# Reading the interface of a minibinder against protein-glutamate methylesterase

The target is a bacterial protein-glutamate methylesterase: MFNGNIVVIGVSTGGPITLKTLFSTLPRLEAAVIVVLHIQPGMDERVALSLAKVSVMPVNLAKDGEYLRTGHVYLAPGGCHLALEGNRRIMLVSGPRVNYVQPSADVTMKSLQRSRSNVFVGIVLTGMGNDGAEGIRHIKSIGGITIAQDRETSSVYGMPRSAIATGAVDYVLPDVKMGKLIERLVNGE

The starting binder has 90 residues: MTREELFFLVITFPGIDFSEFAEEYGLLLSIEEYQERVADRMYRKAKRDPDVAERLNSFEEFREVVEEVAEEIRRNGGGSSASARRRRRR

Computed backbone of the complex, before any changes:
Amino acid sequence: MFNGNIVVIGVSTGGPITLKTLFSTLPRLEAAVIVVLHIQPGMDERVALSLAKVSVMPVNLAKDGEYLRTGHVYLAPGGCHLALEGNRRIMLVSGPRVNYVQPSADVTMKSLQRSRSNVFVGIVLTGMGNDGAEGIRHIKSIGGITIAQDRETSSVYGMPRSAIATGAVDYVLPDVKMGKLIERLVNGE
Amino acid sequence: MTREELFFLVITFPGIDFSEFAEEYGLLLSIEEYQERVADRMYRKAKRDPDVAERLNSFEEFREVVEEVAEEIRRNGGGSSASARRRRRR
């Protein structure tokens, strides 16, 4: 079963453009990548297809009960939350909105458990509100590495600002510089 | 903001779910009335965010994009294929 590095990205308002910028620069990662985008339920497949066109890694809408695979990107579906069981199995969970959103980056990030052998990276990008701030704090608390988008490249500097305000963000970067850092962290460079 | 940027802003707009509007208003309103109410509510919230407000061109452009998104969501049956979305309805 999956036992590897995990990158979780929380993103909201204006996020598909930021995500296309990021994924157009990323090589294949030695990690599973989960994207929690605040997205209308009827539009999530369109965004997954759009990202797949620019990404060297396969991008798919996450399926309930699916095990993570290294070098794959999973978009959390609109209208439910995504949690990980045992740091390896996708669980799509019905329930109330968290931080007024569904899916919530906080739910996904908080579902990660400490690993002594794997690198976990939490990333918060452009968006309204504060989703992902508690998730970033959690990822830091379990020994993960935390990144927030800078003000200059954020379409909406709400979620990154809130994450940074926790004091738990290790790196604040423009979107165009994140790919090299992520690769270094998970591919061992 | 470009039309594409506005499109992606609308589909990622937090706290306003097109399917909730469809449930709440779709039984009582025409499609046009429904789309106008979604556009109005979303635009008002967008104007309150300083990063978004100054990048908006006009309400007319905003409303046109909201209508486009609403129509695409409606054609998609309010979600993805039935098999991919079955767990959400339970």

The site combines nonpolar target residues, including Pro16, Ile39, Met43 and Met128, with polar ones such as Gln40, Arg46 and Ser155. The binder meets it with its first, second and fourth helices and nearby loops. All structures and binding outcomes here are computational estimates, and none has been measured.

## R55Y

Problem: What happens when tyrosine replaces the binder's loop residue Arg55?

Solution: Binding is predicted to weaken greatly. Arginine rests against target Ser155 and hydrogen-bonds to its backbone, whereas tyrosine only grazes it. Binder Asp51 also shifts its hydrogen bond from the backbone of target Tyr157 to Gly158. A rigid ring probably cannot place a donor where flexible arginine does.

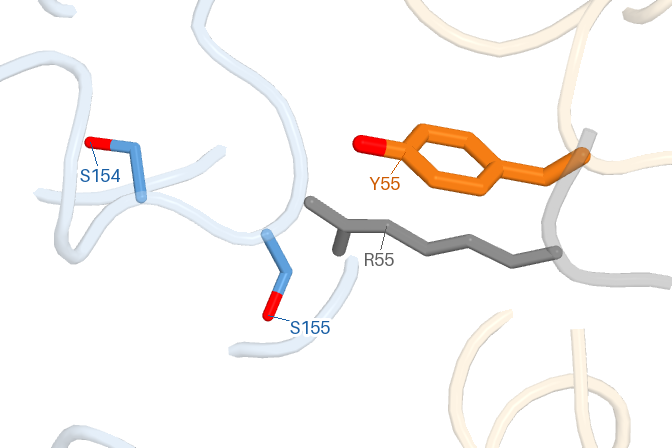
R55Y beside target Ser154 and Ser155, with the old side chain gray, the new one orange and target residues blue. Throughout, dashed lines are the polar contacts of just the one model drawn; only those that persist from model to model count as bonds in the text.

## F7E

Problem: Binder Phe7, in helix 1, lies against target Met43 and Arg46. How does glutamate compare?

Solution: It is computed to be unfavorable. Glutamate forms a salt bridge with Arg46 but gives up the ring's packing, and other contacts lapse, including binder Ile11 with target Ile39. The charge pair apparently cannot repay the lost nonpolar contact.

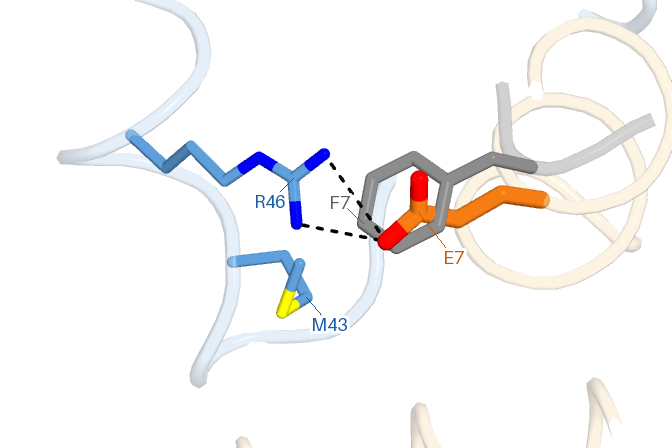
F7E with target Met43 and Arg46.

## I11S

Problem: What does a small, polar serine do in place of binder Ile11 in helix 1?

Solution: It is predicted to be very harmful. Isoleucine nestles against target Ile39 and Met43 while its backbone hydrogen-bonds to that of target Gln40. The variant cannot be placed reliably, suggesting that this nonpolar side chain anchors the helix.

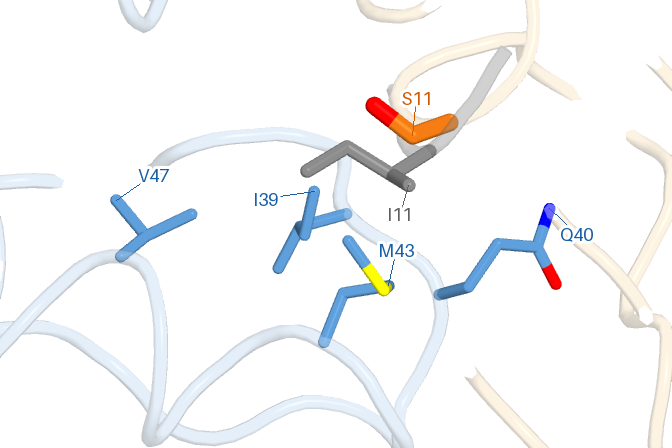
I11S with target Ile39, Gln40, Met43 and Val47.

## T12I/F18H

Problem: Suppose binder Thr12 in helix 1 becomes isoleucine and Phe18 in helix 2 becomes histidine. What follows?

Solution: Predicted binding weakens sharply. Threonine hydrogen-bonds to the backbone of target Gly14 and touches Pro16 and Leu37, while phenylalanine lies on target Gln40. Isoleucine lacks the hydroxyl, but with paired replacements and no trustworthy bound structure, the cause stays open.

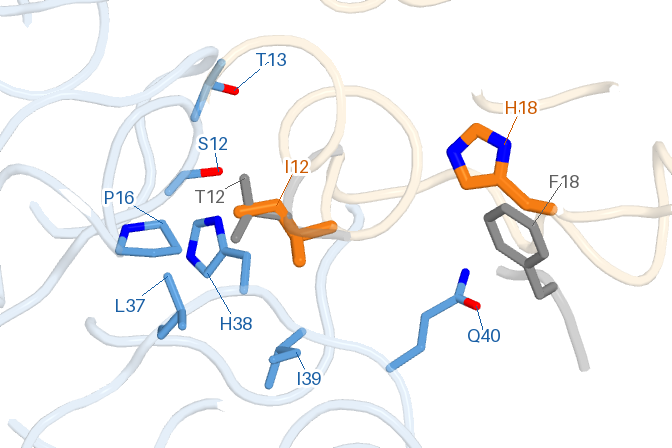
T12I/F18H near target Pro16, Leu37 and Gln40.

## P14L/I16E

Problem: How does the binder fare with leucine for Pro14 and glutamate for Ile16, in the loop after helix 1?

Solution: The pair is computed to be highly unfavorable. Originally proline contacts target Met128 and the isoleucine's backbone bonds to target Gln40; the variant's placement is uncertain. Loosening the loop or adding a charge could each be responsible.

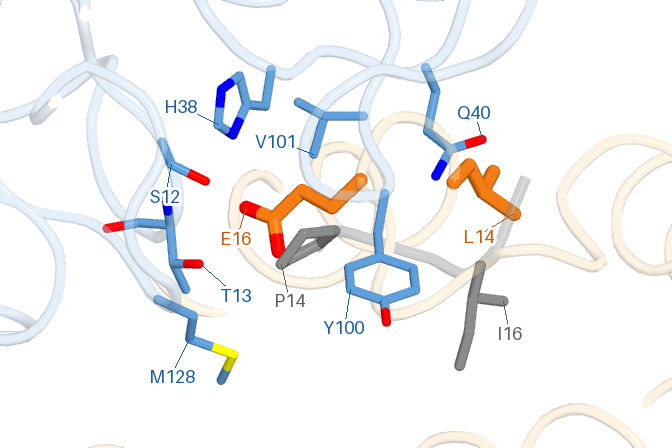
P14L/I16E laid onto the earlier design's pose, near target Gln40, Tyr100 and Met128.

## T12S

Problem: Serine keeps the hydroxyl of binder Thr12 but drops its methyl group. Does that matter?

Solution: The replacement is predicted to weaken binding. A backbone hydrogen bond to target Ser12 appears, but the contacts with target Gly14, Pro16 and Leu37 vanish, and binder Asp51 leaves target Val156. Threonine seems to suit this spot by combining a hydroxyl with compact nonpolar bulk.

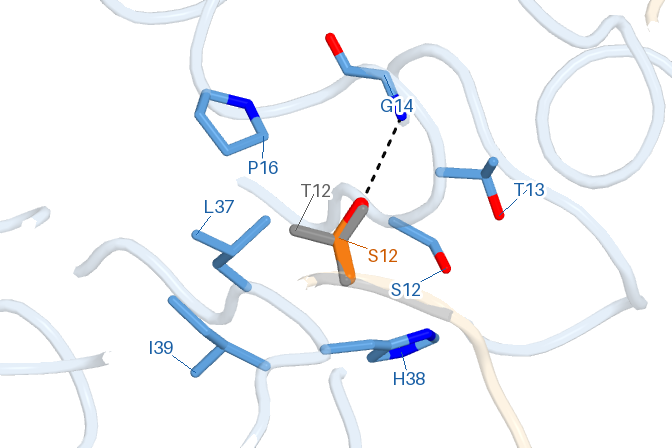
T12S among target Ser12, Gly14, Pro16 and Leu37.

## F7W/G15Q

Problem: What if binder Phe7 grows to tryptophan and loop residue Gly15 becomes glutamine?

Solution: This is predicted to be severely harmful. Phenylalanine fits against target Met43 and Arg46, and glycine brushes target Tyr100, but the variant yields no convincing complex. The larger ring may crowd its site, or the loop may need glycine's backbone freedom.

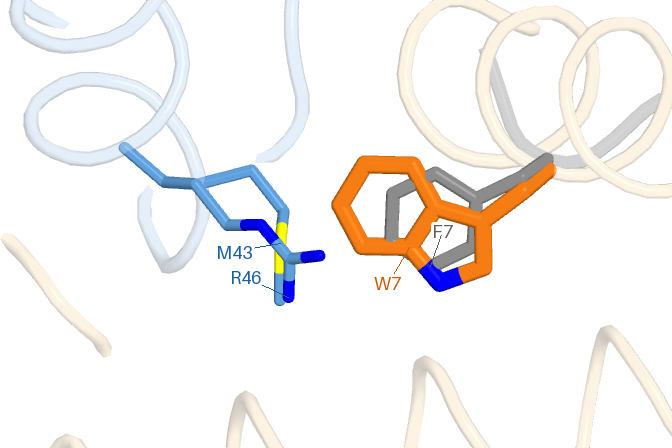
F7W with target Met43 and Arg46.

## F18I

Problem: What comes of exchanging the ring of binder Phe18 for branched isoleucine?

Solution: It is predicted to strengthen binding, and this variant becomes the running best. Both residues lie against target Gln40 and bond to it through their backbone. Elsewhere, binder Val69 gains contact with target Met43, while binder Arg55 loses its packing against target Ser155. The smaller side chain may let the helices settle differently.

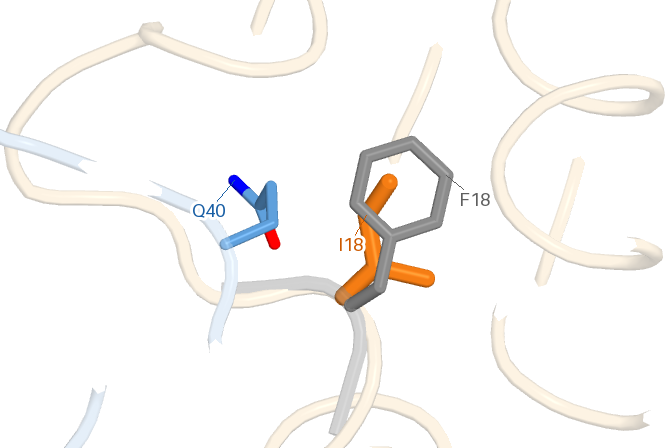
F18I beside target Gln40.

## I73L

Problem: With F18I carried forward, how does leucine perform at binder Ile73 in helix 4?

Solution: The swap is computed to be unfavorable. Both isomers touch target Gly42 and Met43, so the contacts do not explain the difference.

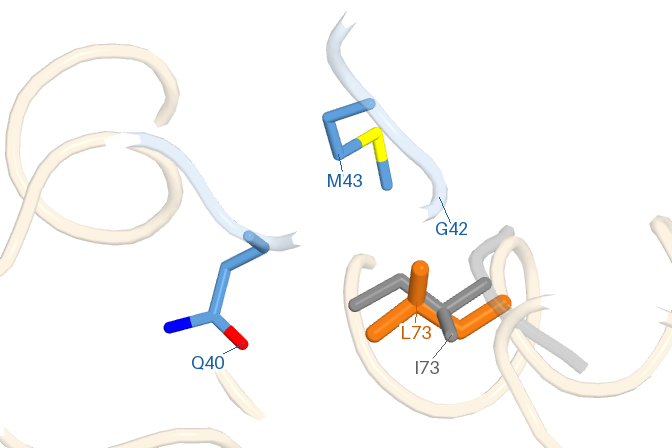
I73L with target Gln40, Gly42 and Met43.

## F8L/F13L

Problem: Binder Phe8 in helix 1 and Phe13 just beyond it both become leucine. What is the effect?

Solution: The pair is predicted to be harmless but no help, and is not kept. Position 8 still meets target Pro16 and Ile17, and position 13 still meets target Met128. Binder Thr12 gains a backbone hydrogen bond to target Thr13, while some packing elsewhere is lost. Neither ring appears essential.

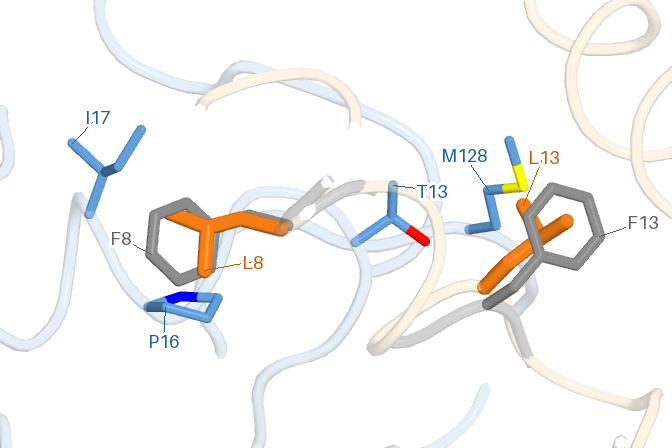
F8L/F13L with target Thr13, Pro16, Ile17 and Met128.

## G15L/E72Q

Problem: What do leucine at binder Gly15 and glutamine at Glu72, in helix 4, do together?

Solution: They are predicted to weaken binding greatly. Glycine skims target Tyr100 and Val101, while glutamate touches target Met43 and forms a salt bridge with Arg46. No dependable arrangement emerges afterward. The lost charge and the bulkier loop are both plausible causes.

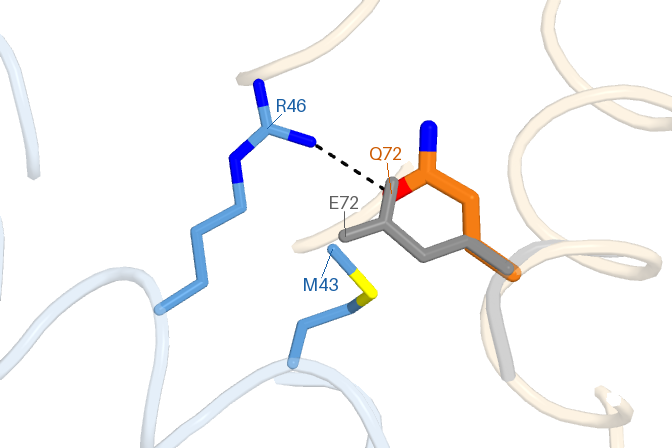
E72Q with target Met43 and Arg46.

## V10T/R90L

Problem: How does the binder respond to threonine at Val10 in helix 1 and leucine at its terminal Arg90?

Solution: The combination is predicted to be harmful. Position 10 only grazes target Gln40 either way, and the previously free terminus now brushes target Val93. Binder Arg86 reaches target Asp64, but binder Arg88 nears target Arg89 and binder Val69 leaves target Met43. Repulsion or lost packing may contribute, though neither replacement is isolated.

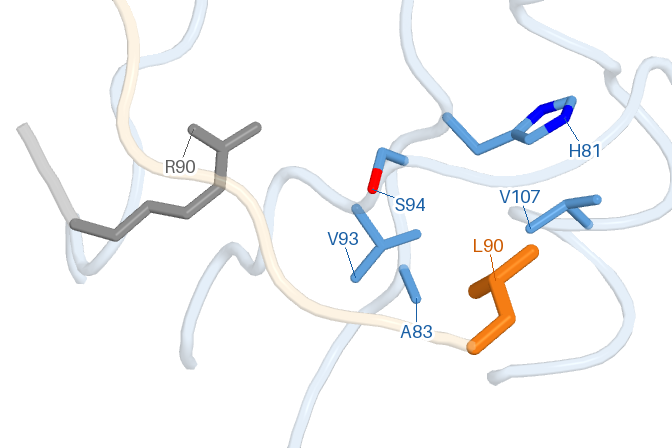
R90L near target Val93 and Ser94, with the old binder laid onto the new pose.

## F8D/K45R

Problem: What happens with aspartate at binder Phe8 and arginine at Lys45 in helix 3?

Solution: The pair is computed to be favorable and joins F18I in the running best. Aspartate retains contact with target Pro16 and Ile17, and position 45 makes no lasting target contact either way. Binder Arg55 gains a hydrogen bond to target Ser155, while binder Thr12 loses its bond to target Gly14. This trade does not clearly explain the gain, and neither replacement can be credited alone.

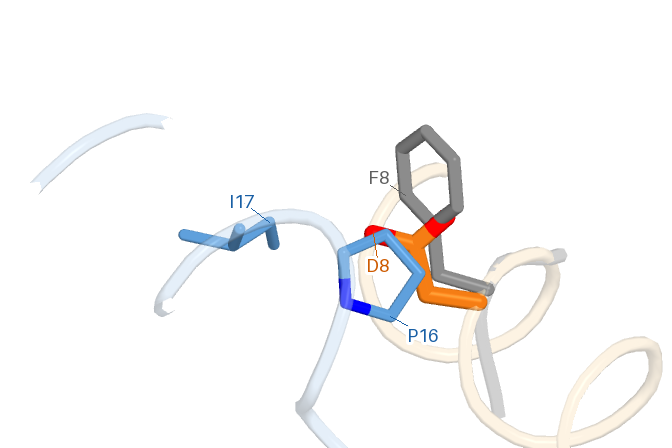
F8D beside target Pro16 and Ile17.

## R86I

Problem: Does isoleucine at binder Arg86, in helix 5, make a difference?

Solution: Predicted binding is about the same, so the running best stands. Arginine has no stable target partner here, whereas isoleucine reaches target Cys80, Leu92 and Ser94. Packing outside the main site apparently adds little.

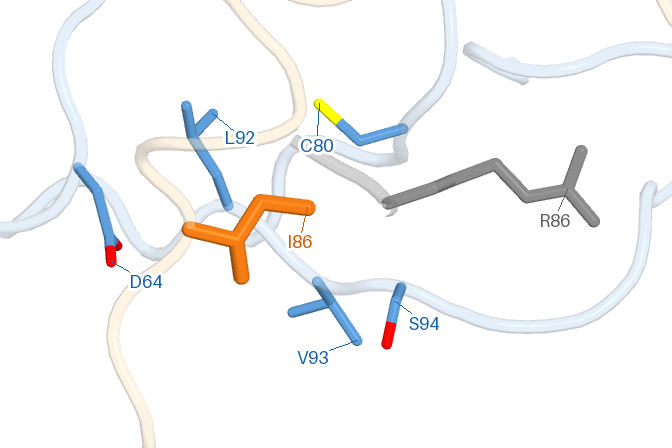
R86I near target Cys80, Leu92 and Ser94, with the old binder laid onto the new pose.

## G78I

Problem: What does isoleucine do in place of binder Gly78, also in helix 5?

Solution: It is computed to be neutral and is not adopted. Neither residue engages the target consistently, and a new backbone hydrogen bond from binder Arg90 to target Ser94 brings no evident benefit.

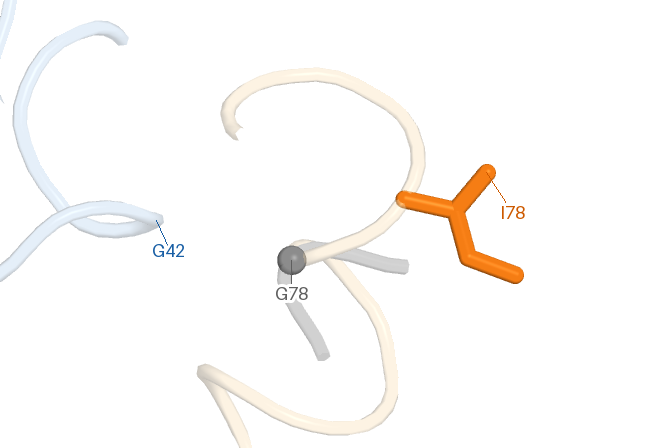
G78I with target Gly42.

## F8D/F18I/K45R

The overall best design carries these three replacements and is predicted to bind far more strongly than the start: MTREELFDLVITFPGIDISEFAEEYGLLLSIEEYQERVADRMYRRAKRDPDVAERLNSFEEFREVVEEVAEEIRRNGGGSSASARRRRRR

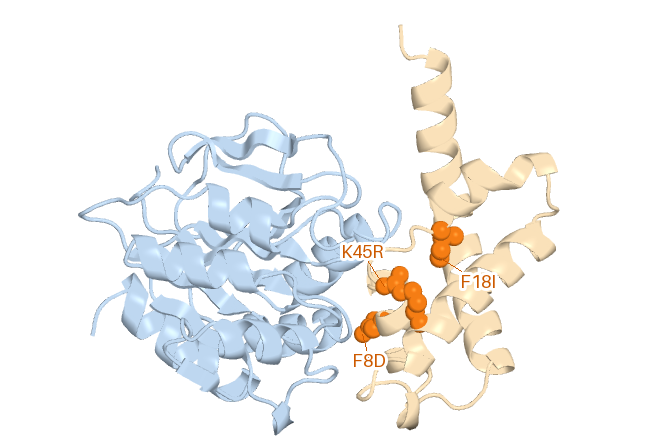
The whole complex, with the target pale blue, the binder pale orange and the F8D/F18I/K45R side chains as orange spheres.

The predictions favor nonpolar packing around target Met43, supplied by binder Phe7, Ile11 and Ile73. They also favor threonine at binder position 12, against target Pro16 and Leu37, and arginine at 55, hydrogen-bonding to target Ser155. Beside target Gln40, binder positions 16 and 18 offer backbone hydrogen bonds, with isoleucine preferred to phenylalanine at 18.

Evidence from paired replacements is less specific. It supports keeping the binder's Pro14, Gly15 and Ile16 loop, and binder Glu72 opposite target Arg46. Binder positions 8 and 13 need not be aromatic, and Asp8 is favored together with Arg45.

The predictions argue against trading the nonpolar side chains at binder positions 7 and 11 for polar ones, against assuming that similar side chains are interchangeable at 12 or 73, and against relying on extra contacts from the binder's tail.